# Designing a minibinder against methionine aminopeptidase

Target, methionine aminopeptidase: MTGAEACVTPTCGKSGTLVCPTCKKLGIPPAMSTFCSQQCFKDYWGTHKALHKMFTQAIAEEQARAEHASPFDGFEFTGKLRPGEVSETVAVPESINHPDYAETGIPESEQRARRESKSIPVYTSEQIVGIREACRLGREVLDIAGKALRPGVTGDEIDKIVHQACMDRGCYPSPLNYYHFPKSVCISVNEVICHGIPDSRPIEDGDIVNLDVTVFKNGYHGDLNETFLVGNVDEEGVHLVKTTFESLAAAAKVIRPGTMFRELGKHISGVANREGFSVVKSYCGHGVGTHMHAVPDIPHYAKNKAVGIMKPGMIFTIEPMINVGTWRDKTWPDQWTSVTKDGLRSAQFEHTFLVTETGYEILTARDNEPVMEWDAAKLQRPL

Starting binder: MTRRNPEFLNPRLRFSDELIDELLAFLYRIERQRHKISERWQRLVVRAIQQLEEQRDRNAFDRSN

In silico complex, binder last:
Amino acid sequence: MTGAEACVTPTCGKSGTLVCPTCKKLGIPPAMSTFCSQQCFKDYWGTHKALHKMFTQAIAEEQARAEHASPFDGFEFTGKLRPGEVSETVAVPESINHPDYAETGIPESEQRARRESKSIPVYTSEQIVGIREACRLGREVLDIAGKALRPGVTGDEIDKIVHQACMDRGCYPSPLNYYHFPKSVCISVNEVICHGIPDSRPIEDGDIVNLDVTVFKNGYHGDLNETFLVGNVDEEGVHLVKTTFESLAAAAKVIRPGTMFRELGKHISGVANREGFSVVKSYCGHGVGTHMHAVPDIPHYAKNKAVGIMKPGMIFTIEPMINVGTWRDKTWPDQWTSVTKDGLRSAQFEHTFLVTETGYEILTARDNEPVMEWDAAKLQRPL
Amino acid sequence: MTRRNPEFLNPRLRFSDELIDELLAFLYRIERQRHKISERWQRLVVRAIQQLEEQRDRNAFDRSN
Repeated sequence: MTGAEACVTPTCGKSGTLVCPTCKKLGIPPAMSTFCSQQCFKDYWGTHKALHKMFTQAIAEEQARAEHASPFDGFEFTGKLRPGEVSETVAVPESINHPDYAETGIPESEQRARRESKSIPVYTSEQIVGIREACRLGREVLDIAGKALRPGVTGDEIDKIVHQACMDRGCYPSPLNYYHFPKSVCISVNEVICHGIPDSRPIEDGDIVNLDVTVFKNGYHGDLNETFLVGNVDEEGVHLVKTTFESLAAAAKVIRPGTMFRELGKHISGVANREGFSVVKSYCGHGVGTHMHAVPDIPHYAKNKAVGIMKPGMIFTIEPMINVGTWRDKTWPDQWTSVTKDGLRSAQFEHTFLVTETGYEILTARDNEPVMEWDAAKLQRPL
Repeated sequence: MTRRNPEFLNPRLRFSDELIDELLAFLYRIERQRHKISERWQRLVVRAIQQLEEQRDRNAFDRSN
């Protein structure tokens, strides 16, 4: 006696009576391959047979990885960093408002919005109030976590501080379970461009460390990041971090109604290239508000193909990643950690910006810092 | 959290937007019921979703350029 699976043909749902023979051969589970009738099987065949092609390729890729003892077995690291242990995922109380992906790991509403998008969101006054609050809380969380950075502290310890600071503020840490991201903050050290996973590796004297915080509060996200100078950072590292900050500041100065999103990249590249650094092209800034990643996509490099013109009420991030060497990246087998292909260092800074009637507002700035001004003392972390 | 730039996505399978949407609708249903499949298949489904979403992002970029 077998458990009955529902027919996979859309709008049916009757108890299944037959299993696709090709799926059976591929090992595709009955929950994905059961039909109530030959007619439903025939009706869905055009879509269903594409699953065979997709999973044939996915199984082949899986087989290639399974020839190694671990995903990192045989992986060629580009720099000195190695993965540490990642602690268990921490739950968020039900009393805190959860984004849709908190349960499933897949941000379906974000993807629906991108598919159905006809224009860049222009937020209402009430939405802007909500997004401002999320950005203010994200700034508080980042500042708390940044104060804990010193040699010997682990990414896992910083993650716990971020998570607790979110709980104390009634925020959901937006990275948690976003496409199954396992922790509450991205932590990117030295050659890590972005999306570093907090782990047991102790931060070292001389590291540059990016903390990328996004929080979700009352239906709205706020997103920011900073790169810190831990202990005695060498001259190149300080120069890279300063140049990256100044590249973001240069872009911010041109935000106003009528500015094209494609114009940002020449200002960023101008600052970075003048110093002999490169601008990462494979990642971009983005719209943000009701979803973590909304339209538009905002490239940071010169001569990009970004579409759209800034209008009052638009909200988005600018978050240049600037590299000492090549702009090219390589992803670790954890499918998140993006590192420079040459192992040289990368730095990043990010703000969430609002386009106003006459210019811009930095939603993630501290209240007493309405404009960006470089100050190394604010980023220096003690021994 | 930064986002992958669609200009630099290179999806391996080529499907129409209509087929991508149908496949995603199906796989999203499976993900909402992921307890019905093994952890191995949960990972394969998530990977398939990501590949299809990347292809849709790339297709949209190509239409704009």

All structures and effects on binding described here were computed rather than measured, and may be mistaken.

## The binder's N-terminal loop and helix edges

The first design combined N5->G and Q51->L. Binder N5 lay against target S282, Y283 and C284 and hydrogen-bonded to Y301 and the backbones of K281 and S282, while binder Q51 grazed target E61. The modelled interaction got weaker. Glycine kept only the backbone bond to S282, and the leucine met target Q57. Losing the asparagine's network and loosening the loop was a plausible cause, though neither substitution was tested alone. The starting binder remained the current lead.

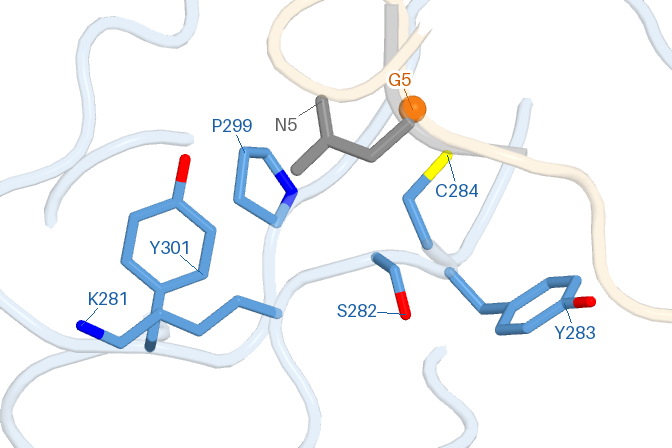
N5->G beside target K281, S282, Y283, C284 and Y301, with the old side chain in gray, the new one in orange and target residues in blue. Here and below, any dashes link polar atoms that lie close in one sampled model; only those that persist from model to model count as bonds in the text.

R47->E reversed a charge in the binder's second helix, where the arginine had only brushed target E61. Predicted binding did not change appreciably. The glutamate formed a salt bridge with target R65, perhaps too exposed to water to add much, and was not kept.

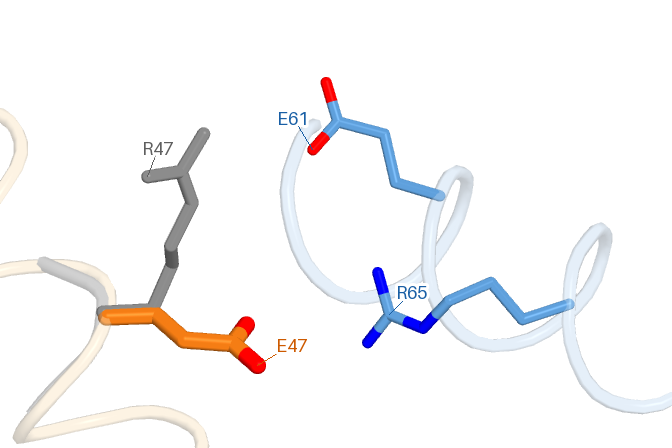
R47->E with target E61 and R65.

E22->A and K36->M both altered the first helix. Binder E22 hydrogen-bonded to target T47, and binder K36 had marginal contact with target E5 and A31. The design was expected to bind about as well as the current lead, which stayed in place. Both new side chains only skimmed the target, suggesting that the bond to T47 was dispensable.

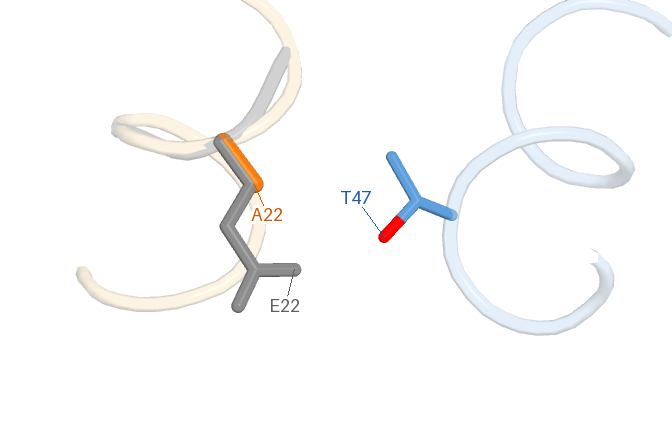
E22->A next to target T47.

Next came T2->A with L13->F. Binder T2 sat among target C194, H195, Y283, E319 and M321 and hydrogen-bonded to the C284 backbone; binder L13 rested on target K53 and M54. The pair was predicted to boost binding, and this design became the current lead. Alanine gave up the C194 and C284 contacts but retained the backbone hydrogen bonds to H195 and E319. Phenylalanine kept the leucine's partners and also reached target Q57. A smaller residue may have suited the crowded site, or the ring may have covered M54 better; the credit could not be divided.

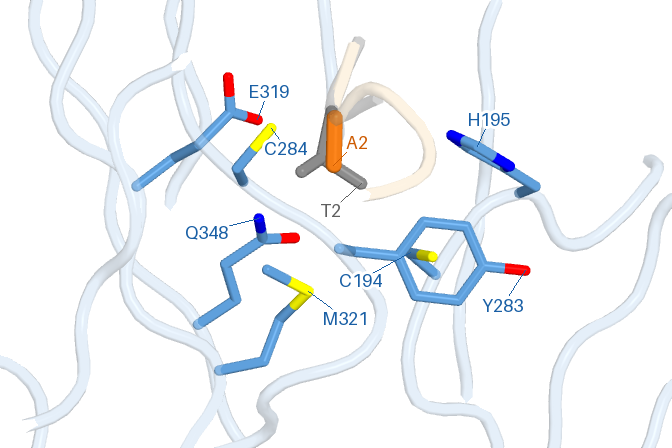
T2->A among target C194, H195, Y283, C284, E319 and M321.

## The helices around target M32 and F55

I30->L and I37->L changed the branching of two binder side chains. I30 touched target M32, and I37 touched P29 and M32. The modelled interaction held steady. The leucines rested on M32 and P29 respectively, so this hydrophobic patch seemed to tolerate either shape. Neither was carried forward.

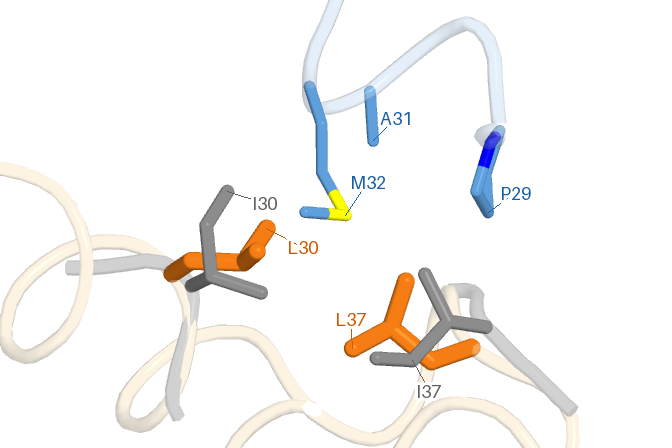
I30->L and I37->L near target P29, A31 and M32.

L23->A and F26->W shrank one binder residue and enlarged another. L23 lay on target T47, A50 and L51, and F26 on target V8, M32 and L51. Expected binding was much the same, leaving the current lead unchanged. Tryptophan extended to target Y44 and F55, whereas alanine retained only L51. A gain at one position may have offset a loss at the other.

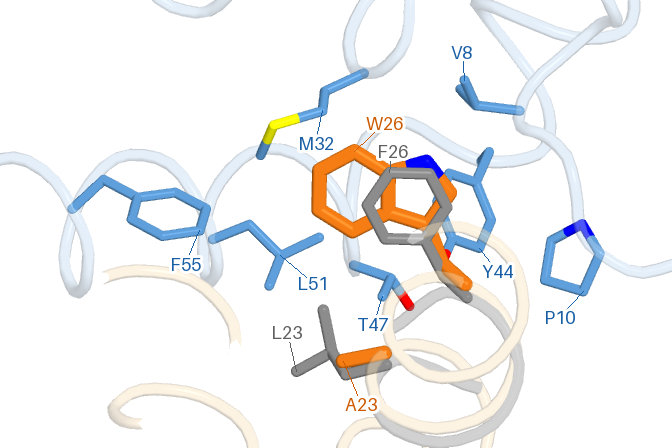
F26->W and L23->A against target V8, M32, Y44, T47, L51 and F55.

Another design paired L19->I with A48->M. Binder L19 contacted target T47 and A50, and binder A48 faced target F55. No real shift in binding was predicted, and both were set aside. Methionine added contact with target M54, but isoleucine drew away from T47 and A50, possibly another even trade.

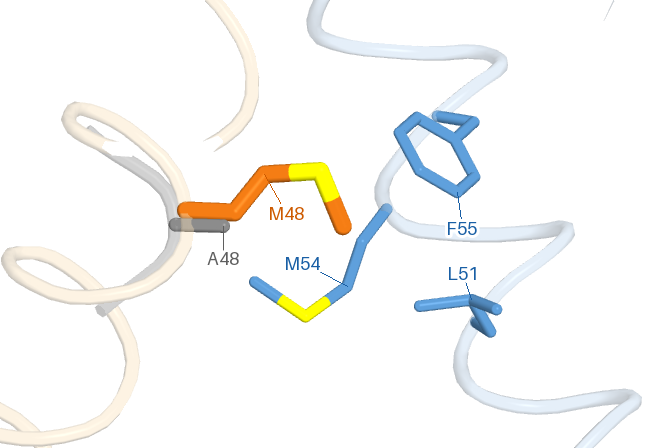
A48->M beside target L51, M54 and F55.

A48->M, opposite target F55, was then combined with E53->L. Binder E53 lay against target Q111 and Y179 and hydrogen-bonded to the tyrosine. This design was expected to be a weaker binder and was dropped. Methionine touched target M54, F55 and A58, while leucine kept the glutamate's neighbours but could not form its hydrogen bond. Since A48->M had appeared in a neutral design, the lost polar contact was the likelier cause, although E53->L was never isolated.

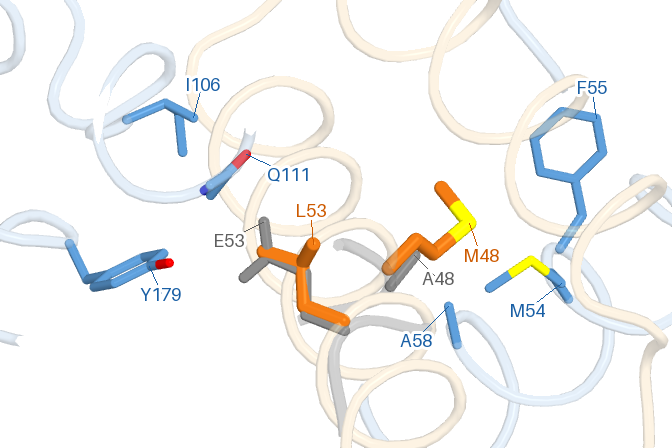
E53->L and A48->M with target M54, F55, A58, Q111 and Y179.

## The helices near target I106, H180 and E62

E31->M replaced a binder glutamate that leaned on target I106 and hydrogen-bonded to target H180. The modelled interaction got stronger, making this design the current lead. Methionine lost the hydrogen bond but settled against T104 and I106, and nearby binder R34 shifted from H180 to target E103. This substitution stood alone, so the gain belonged to it. A flexible, nonpolar side chain probably suited I106 better than a carboxylate, which is costly to shield from water.

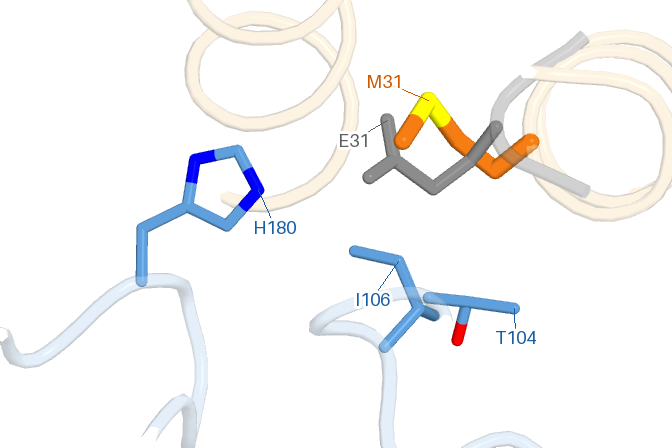
E31->M among target T104, I106 and H180.

L44->R and Q50->R added positive charge to the second helix. In the current lead, binder L44 made only glancing contact with target F55, A58 and E62, and binder Q50 rested on target Y179. Predicted binding stayed level, so neither was adopted. Binder R44 lay on F55 and formed a salt bridge with E62; binder R50 kept Y179 and reached target W336 and the Q335 backbone. The new contacts did not explain the flat result.

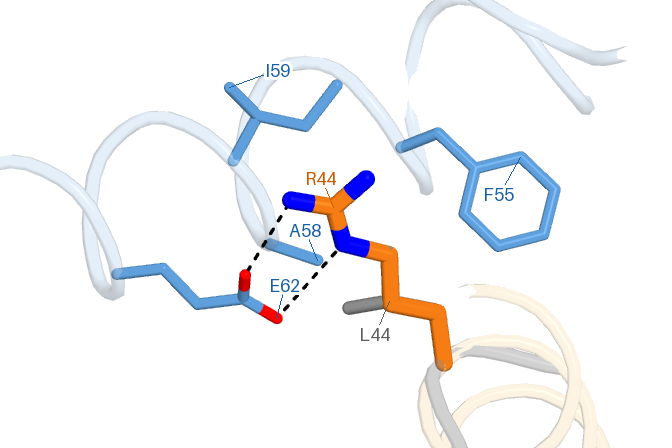
L44->R with target F55, A58, I59 and E62.

## Around the target's arginines and Y179

R3->Y and F8->E altered the N-terminal loop. Binder R3 formed a salt bridge with target D297 and touched C284, H286, H293 and the like-charged R114. Binder F8 lay against target K281, S282, Y301 and W327. Together the substitutions were predicted to diminish binding, and the current lead was retained. Tyrosine hydrogen-bonded to R114 and kept the backbone bond to C284 but lost D297, while glutamate lost Y301 and W327. Relieving the charge repulsion apparently failed to repay the missing salt bridge, the missing aromatic contacts, or both.

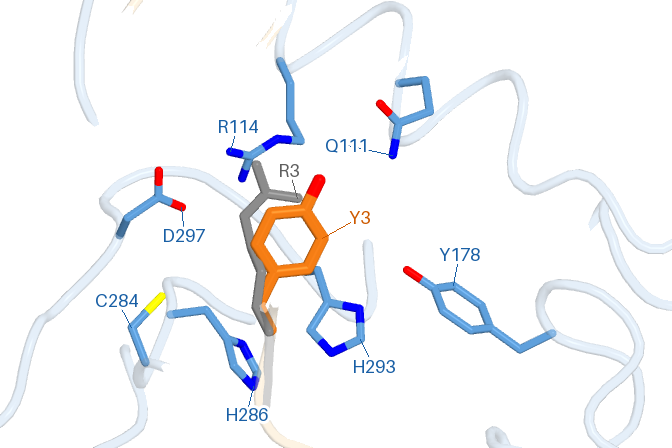
R3->Y among target R114, C284, H286, H293 and D297.

A25->D placed an acid at a first-helix position that had no consistent contact with the target. The modelled interaction was essentially unchanged, and the substitution was not kept. Aspartate formed salt bridges with target R112 and R115, but pairing charges at the rim may have barely covered the cost of displacing water.

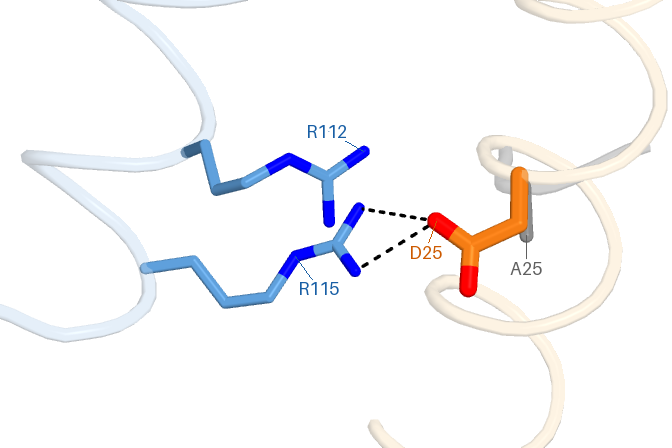
A25->D facing target R112 and R115.

A25->D was also tried with Q50->R, replacing the uninvolved binder alanine and the glutamine on target Y179. This design was expected to be neither a stronger nor a weaker binder, and it did not displace the current lead. The aspartate's salt bridges returned, and the arginine touched Y179 and target W336. Again, extra peripheral contacts seemed to count for little.

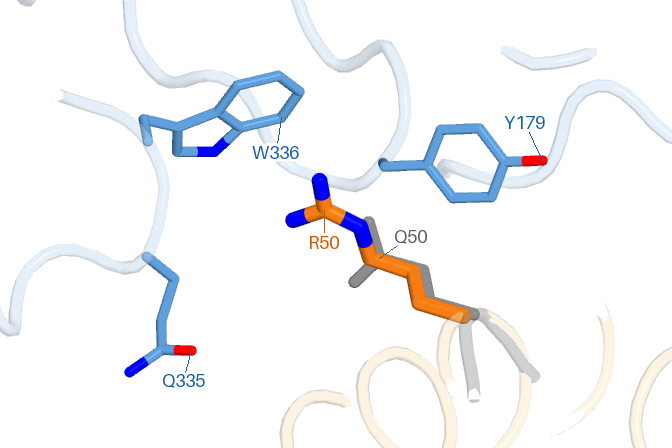
Q50->R near target Y179, Q335 and W336.

## The whole interface

The best design carried T2->A, L13->F and E31->M, and was expected to be a far stronger binder than the starting sequence.

Final binder: MARRNPEFLNPRFRFSDELIDELLAFLYRIMRQRHKISERWQRLVVRAIQQLEEQRDRNAFDRSN

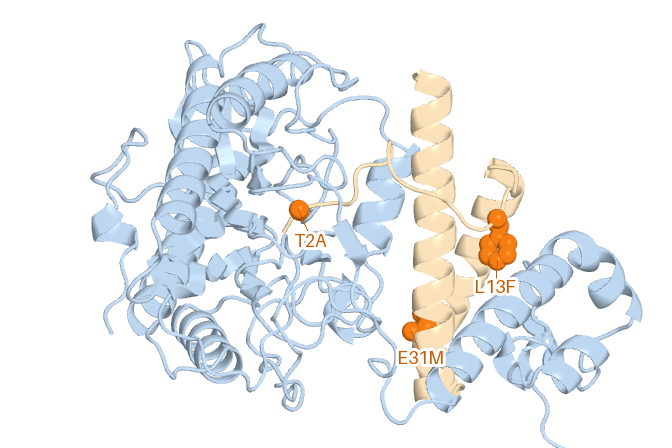
The final complex, with the target in pale blue, the binder in pale orange and side chains that differ from the start as orange spheres.

The predictions favor an N-terminal loop threaded into the target, with binder M1, never varied, lodged among target F181, H195 and H293. Judging from paired substitutions, they favor a small residue at binder position 2, arginine at 3 for target D297, asparagine at 5 for the site around target S282 and Y301, and aromatic rings at 8 and 13 for target W327 and M54 respectively.

Along the helices, the clearest preference is for nonpolar methionine at binder position 31, against target I106. A hydrogen-bonding side chain at 53, facing target Y179, also appears useful. Hydrophobic binder residues, including F26, I30 and W41, cover the target's M32, L51 and F55 patch, where the variations tried brought no net predicted gain. The predictions argue against stripping the loop's polar and aromatic anchors, and against relying on extra salt bridges at the rim to strengthen binding.